Q: How does the starting design, a 75-residue minibinder, sit on its target, a DUF6702 family protein from Flavobacterium?

Target: MIKTIKITFLLFIFFGSTAMGLHRFYTAIYQINYVAEKKMIQITTRIFADDLNDALKNQYHKNTFLGTEKETPEDIVLMKKYLSENFKLTVNGKPQDMNYLSNEVEDNVIICYLNIKDVSKINSLAIENSILIEIHPEQQNIIQFNNNGTKKSLLLSSETTKGMLK

Starting binder: QRPLRYDVDDPDQLEDMLDILRLSKEAMEKEYAKLAKEKPEEADYDVMMAQWQEHLKRFMGLNDDEMERAMKALQ

In silico complex, binder last:
Amino acid sequence: MIKTIKITFLLFIFFGSTAMGLHRFYTAIYQINYVAEKKMIQITTRIFADDLNDALKNQYHKNTFLGTEKETPEDIVLMKKYLSENFKLTVNGKPQDMNYLSNEVEDNVIICYLNIKDVSKINSLAIENSILIEIHPEQQNIIQFNNNGTKKSLLLSSETTKGMLK
Amino acid sequence: QRPLRYDVDDPDQLEDMLDILRLSKEAMEKEYAKLAKEKPEEADYDVMMAQWQEHLKRFMGLNDDEMERAMKALQ
Repeated sequence: MIKTIKITFLLFIFFGSTAMGLHRFYTAIYQINYVAEKKMIQITTRIFADDLNDALKNQYHKNTFLGTEKETPEDIVLMKKYLSENFKLTVNGKPQDMNYLSNEVEDNVIICYLNIKDVSKINSLAIENSILIEIHPEQQNIIQFNNNGTKKSLLLSSETTKGMLK
Repeated sequence: QRPLRYDVDDPDQLEDMLDILRLSKEAMEKEYAKLAKEKPEEADYDVMMAQWQEHLKRFMGLNDDEMERAMKALQ
């Protein structure tokens, strides 16, 4: 009786805590590194794989298995399309197409590597980022821009999906 | 390009981590203030802060000691 009461009490505390005031946090990181000696913008995105699968389901009505053993090349094609539609860079007033290089997975995070070539200098970088905002109103899309050693950051969200860094 | 896991002992990585923590914490506190105004019975700052810290710790690949050191450096 006493052990049963203690176990039930512990379970009640555990479930009560998880039920009261639940908040889900959603974060993705976009590192943009301008390497002047290479005349190249290097881009690394860090996005949760299960969030991307949910977004692809919502947007394209396809069940994908990004970040798992069941991942297919078609899943990657859809991910690349989603990235290009929802993450856009404009350098010195000119919209840029990013070159997709590769991806890897670590702890349910998909890390995508992209670049933009032949950039002699950056006077301004405009960023539009609506990744995951359609399924998570609380999505935090954090941009970290390193302009050849000078670092600036901003947070884009459902309230503000566009920003500019100089 | 570097892996996701952040190293608190690397000054450049720590700088990047602190920028992320600062921006995300400010956004979380705005969400708390909105919740406290609209649904005060559901608003518990200590719970929301703990959930936020656990989320960022996992996102950055940190253990408990590393997260504590990062939060102390943020102050």

A: Every structure and binding outcome here is computed, not measured. Helix 1 lies across the target's strands, with Ile20 against target Ile29, Ile142 and Gln144, and Leu23 against target Ser153, Leu154 and Leu155. Binder Glu15 and Asp16 form salt bridges with target Lys151, and binder Ser24 hydrogen-bonds to target Gln140. Helix 2 gathers Met48, Trp52 and His55 around Phe25 in a target loop.

Q: Is a first step of Q1Y, D44H and M48N likely to strengthen binding?

A: No, it is probably neutral, so the starting design remains the current lead. Binder loop positions 1 and 44 make no lasting contact either way. Met48 rests against target His23 and Phe25, while the shorter, polar asparagine only grazes Phe25.

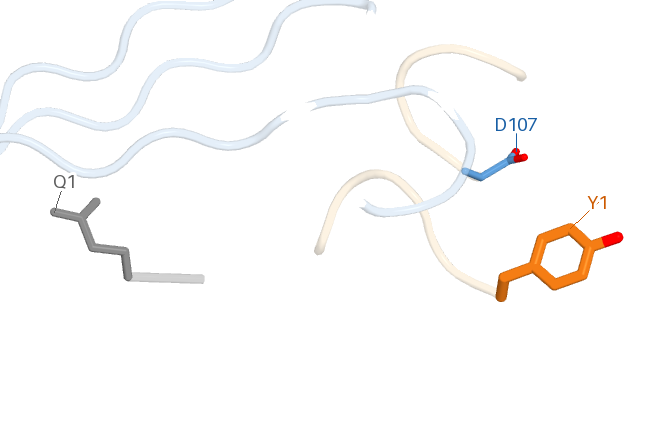
Q1Y near target Asp107, with the old binder overlaid on the new pose: old side chain gray, new orange, target blue. The close-ups each come from a single predicted structure, whose polar contacts are dashed; the discussion ignores those that don't recur across predictions.

Q: Would Q51M help or hurt the interaction?

A: Neither, really, in the prediction, so it is not kept. Binder Gln51 hydrogen-bonds to the backbone of target His23, whereas methionine leans on target His23 and Phe25. The packing may offset the lost bond.

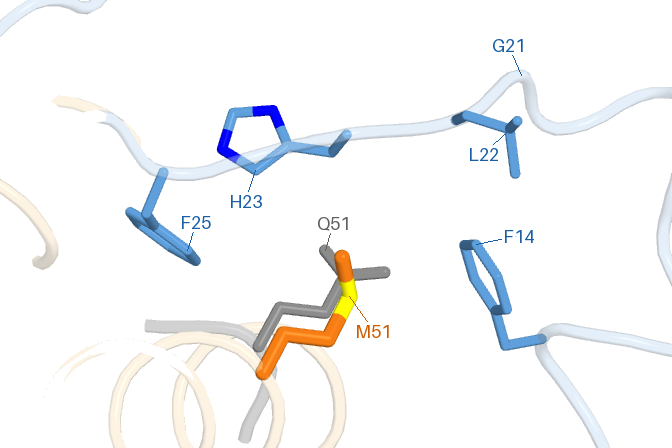
Q51M beside target His23 and Phe25.

Q: How would binding shift if the binder took on Q1W, L23F and M28F?

A: It would likely weaken greatly. Trp1 reaches target Gln42 and Tyr113, Phe23 adds target Ile142, and Phe28 stays on target Phe25. But the binder shifts, parting its Ile20 from target Ile142 and its Ser24 from target Gln140. Extra bulk may unseat helix 1, though no single replacement can be blamed.

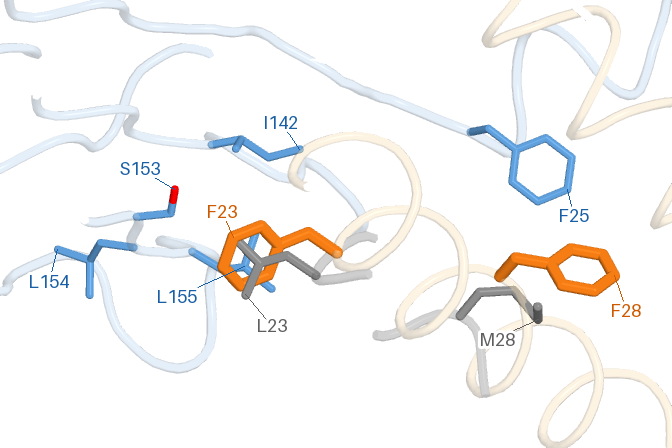
L23F and M28F with target Phe25, Ile142 and Ser153 to Leu155.

Q: Should the combination Y6M, E15F and V47I be avoided?

A: Yes, predicted binding drops. Phe15 touches target Lys151 but cannot pair with its charge as glutamate does. Binder position 6 loses faint contact with target Ile29 and Gln144, and position 47 stays peripheral. Their effects cannot be separated.

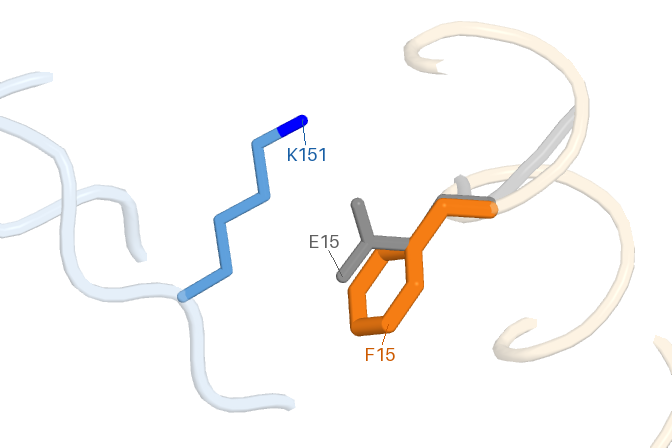
E15F beside target Lys151.

Q: Could F59M cost the binder some of its grip?

A: No, the modelled grip tightens, and this becomes the current lead. On helix 2, Phe59 meets target Thr27, Ile29 and Phe48; methionine trades Thr27 for Arg46. A flexible chain may fit these strands better than a rigid ring. Binder Tyr6 also gains a hydrogen bond to target Gln31, and binder Asp12 a backbone bond with target Lys151, though binder Asp19 releases target Ser153.

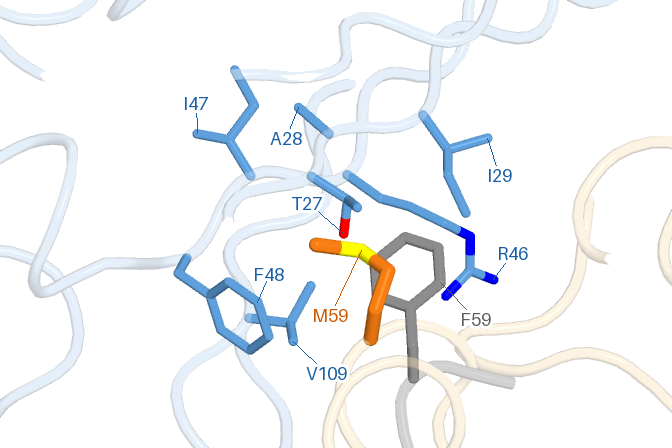
F59M among target Thr27, Ile29, Arg46 and Phe48.

Q: Are E15V, L56A and E68D likely to strengthen binding?

A: No, they probably weaken it. Val15 forfeits the salt bridge to target Lys151, Ala56 loses a light touch on target Thr27, and binder position 68 stays off the interface. The lost charge or the smaller side chain at 56 could contribute, but neither is isolated.

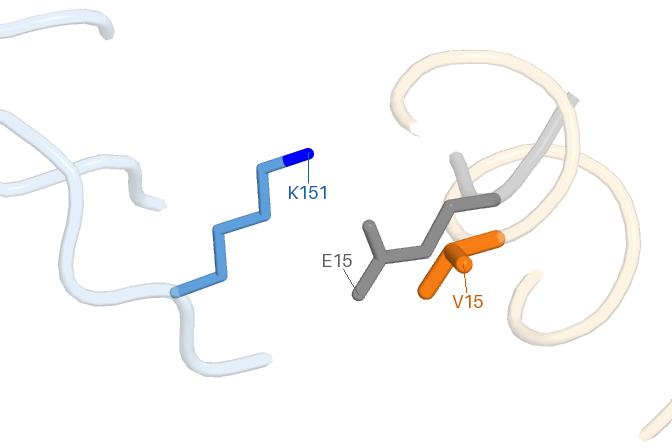
E15V near target Lys151.

Q: Would L4M, W52L and H55W help or hurt?

A: They are predicted to hurt. Binder His55 hydrogen-bonds to target Thr27 and the backbone of target Phe25; tryptophan keeps only packing, against target Phe25 and Phe48. Leu52 offers that same Phe25 a smaller surface, while Met4 retains the backbone bond with target Arg46. A poorer fit around the target loop is plausible.

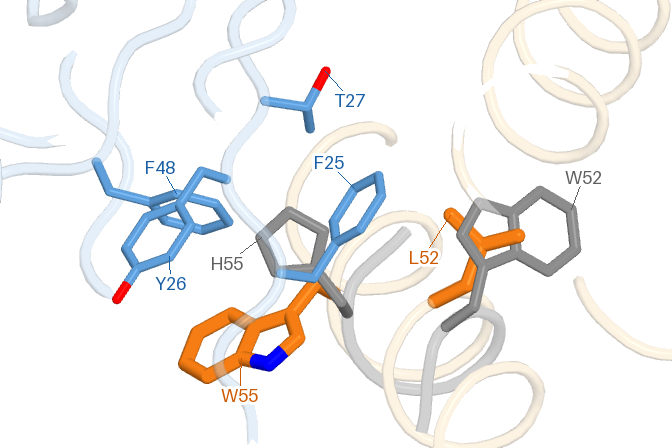
H55W and W52L with target Phe25, Tyr26, Thr27 and Phe48.

Q: How would binding shift with Q1N, S24N and H55N?

A: It would likely weaken. Asn1 leaves target Tyr113, and Asn24 hydrogen-bonds to target Thr27 instead of Gln140. Asn55 holds the backbone of target Phe25 but lacks the histidine ring's packing. Any of these could matter.

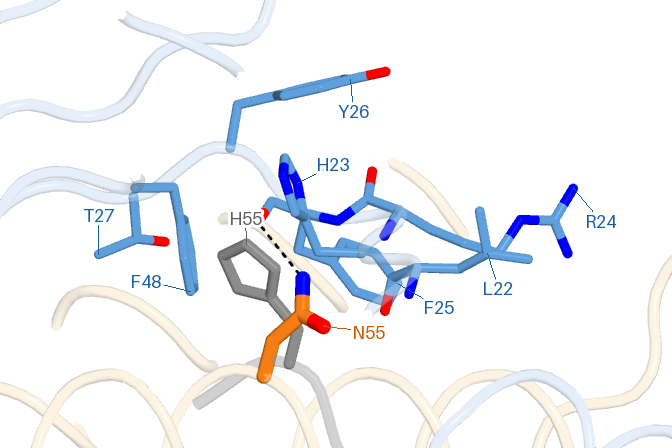
H55N beside target Phe25, Tyr26, Thr27 and Phe48.

Q: Should L4Y, D44L and H55L be avoided?

A: Not necessarily; the step is computed as neutral, and the current lead stands. Leu55 gives up histidine's hydrogen bonds but still touches target Phe25 and Phe48. Tyr4 picks up target Val109, and Leu44 target Ile13. Either those bonds are dispensable or the new packing compensates.

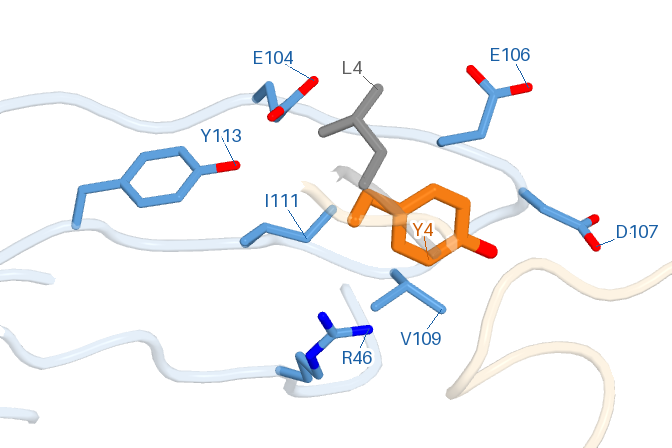
L4Y among target Arg46, Glu106, Val109 and Ile111.

Q: Could A43G, A50S and R58K loosen the grip?

A: No, it is expected to stay as before, and they are not kept. Binder positions 43 and 50 have no regular partner. Lys58 lies against target Phe48 as arginine does, plausibly because both have long hydrocarbon stems.

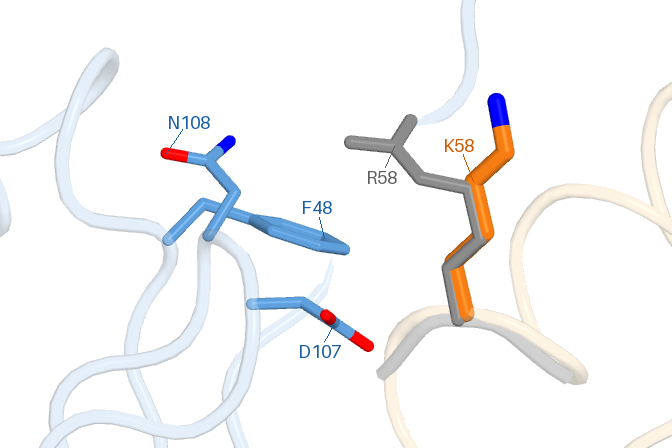
R58K with target Phe48, Asp107 and Asn108.

Q: Are P3K, D44N and M48W likely to strengthen binding?

A: Yes, likely, and they join F59M in the current lead. Where Met48 now touches only target Phe25, tryptophan's broad ring spans target His23 too. Lys3 loses proline's backbone bond with target Arg46 and just brushes target Tyr113, which binder Arg2 now contacts. Asn44 stays free. Aromatic packing is an appealing explanation, but the credit belongs to the set.

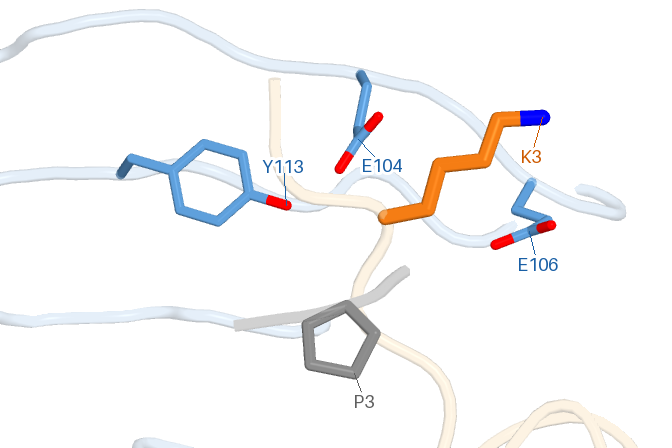
P3K near target Glu104, Glu106 and Tyr113.

Q: Would S24I help or hurt?

A: Hurt, by the prediction. Isoleucine touches target Ile142 but has no hydroxyl to bond with target Gln140. Binder Leu23 also loses target Ser153 and Leu154, and binder Met28 loses target Phe25, suggesting that a small polar residue lets helix 1 sit closely.

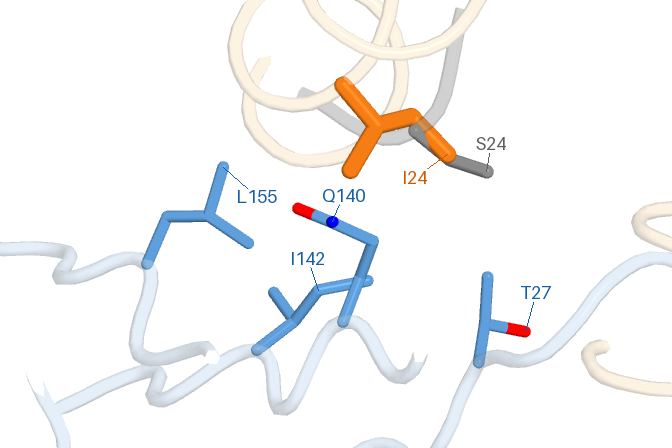
S24I among target Thr27, Gln140, Ile142 and Leu155.

Q: How would binding shift with R5K?

A: It would probably not shift, so Arg5 stays. Lysine drops the salt bridge to target Glu106 and only skims target Arg46. That bridge from the binder's loop apparently adds little.

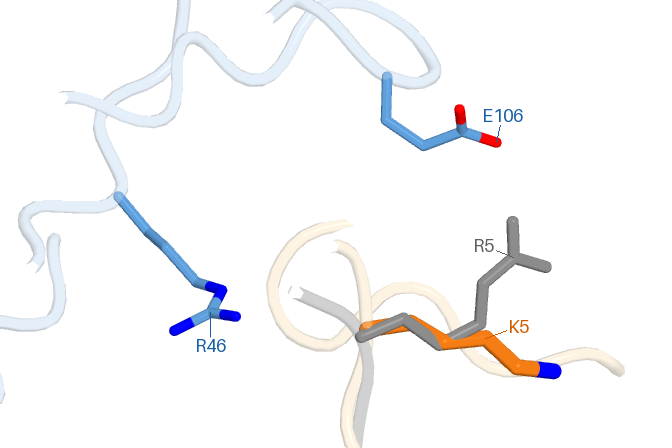
R5K near target Arg46 and Glu106.

Q: Should L4A, R5M and S24Q be avoided?

A: Yes, predicted binding drops sharply. Ala4 loses the backbone bond with target Arg46, Met5 moves from target Glu106 to Ile29 and Gln31, and Gln24 exchanges the bond to target Gln140 for contact with Ile142. The binder shifts, and its Tyr6 releases target Gln31. This fits a preference for serine at 24, though the loop replacements may share the blame.

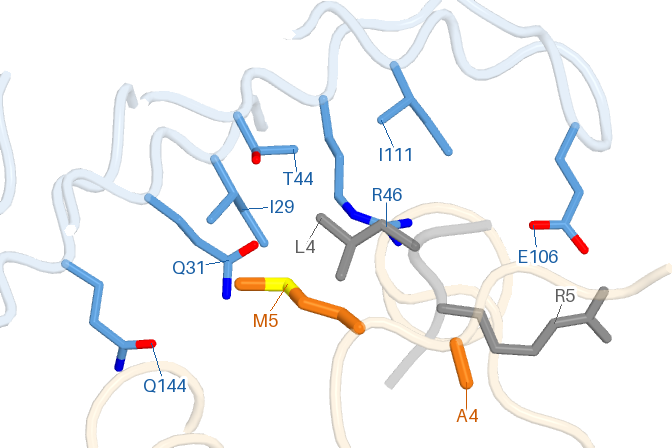
R5M and L4A with target Ile29, Gln31, Arg46 and Glu106.

Q: Could R5F, E15M and E31D cost some grip?

A: No, the modelled grip stays as before, as does the current lead. The salt bridges to target Glu106 and Lys151 from binder positions 5 and 15 vanish, as does Glu31's slight contact with target Glu138. Binder Lys3 pairs with target Glu104, perhaps compensating. Losing Glu15 therefore need not explain the earlier setbacks.

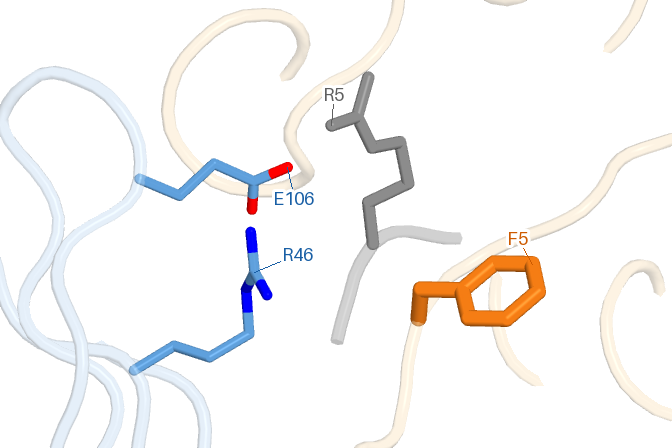
R5F near target Arg46 and Glu106.

Q: Is Q51E likely to strengthen binding?

A: No, probably neutral, so Gln51 stays. Glutamate lacks the amide that donates a hydrogen bond to the backbone of target His23, but remains against target Phe25. As with methionine, the bond seems optional.

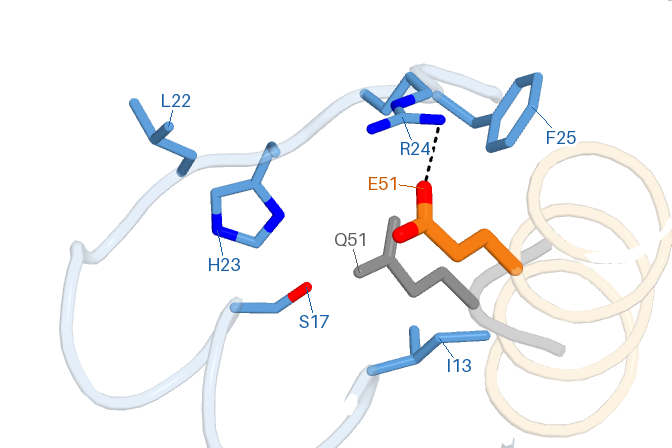
Q51E beside target His23 and Phe25.

Q: Would L4Q help or hurt?

A: Neither, really, as modelled, and it is not kept. Glutamine loses the backbone bond with target Arg46 and settles against target Gln31, suggesting an adaptable binder loop.

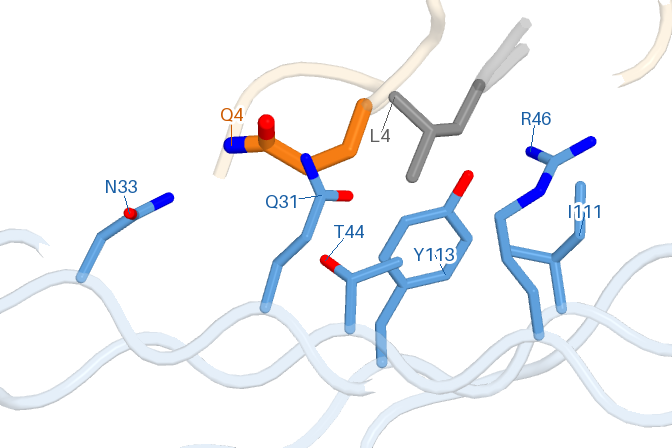
L4Q near target Gln31 and Arg46.

Q: How would binding shift with Q1H?

A: Probably not at all, so Gln1 stays. Neither side chain at the binder's tip holds a contact with the target.

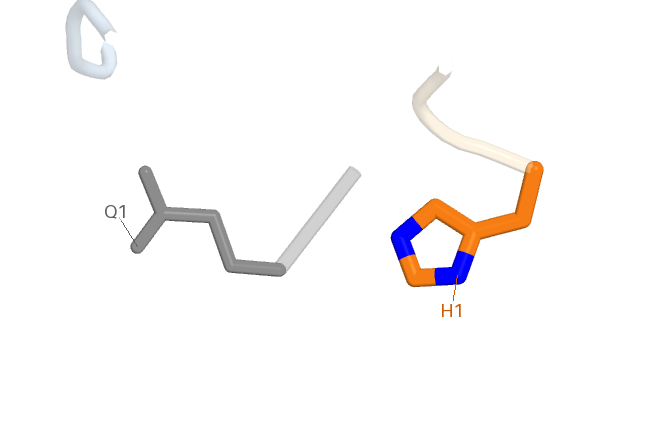
Q1H, with the old binder overlaid on the new pose and no target residue close enough to draw.

Q: Which design comes out best overall?

A: The one carrying P3K, D44N, M48W and F59M. It is predicted to bind far better than the start, with a confidently modelled interface.

Final binder: QRKLRYDVDDPDQLEDMLDILRLSKEAMEKEYAKLAKEKPEEANYDVWMAQWQEHLKRMMGLNDDEMERAMKALQ

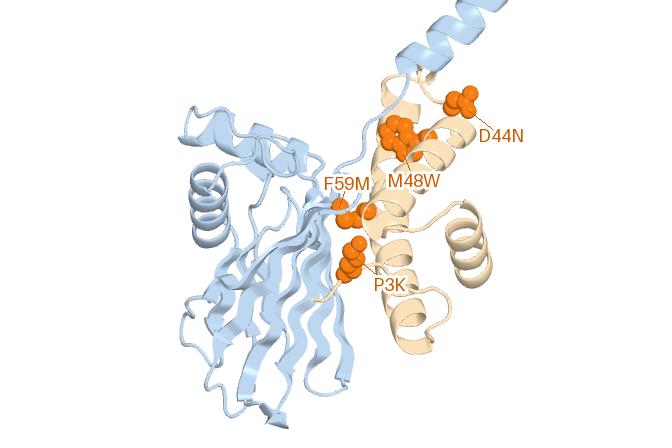
The final complex, target pale blue and binder pale orange, with the replaced side chains as orange spheres.

Q: What does this target want from a binder?

A: The predictions favor nonpolar and aromatic cover around target Phe25, from binder Met28, Trp48, Trp52 and His55, although Trp48 improves the design only as part of a set. On the target's strands they favor aliphatic Ile20 and Leu23, and methionine over phenylalanine at binder position 59, the only gain traced to a single replacement.

Among polar contacts, they most clearly favor a small Ser24 bonded to target Gln140. Binder Tyr6 bonds to target Gln31 and Gln144, and binder Asp16 pairs with target Lys151, though neither is tested alone. The salt bridges from binder Arg5 and Glu15 look negotiable, as does Gln51's hydrogen bond.

The predictions disfavor larger residues at binder position 24 and, less certainly, combinations that add aromatic bulk at 23 and 28 or put tryptophan or asparagine at 55. Both large predicted losses come with a shifted binder, so new contacts seem most useful when they leave its seating intact.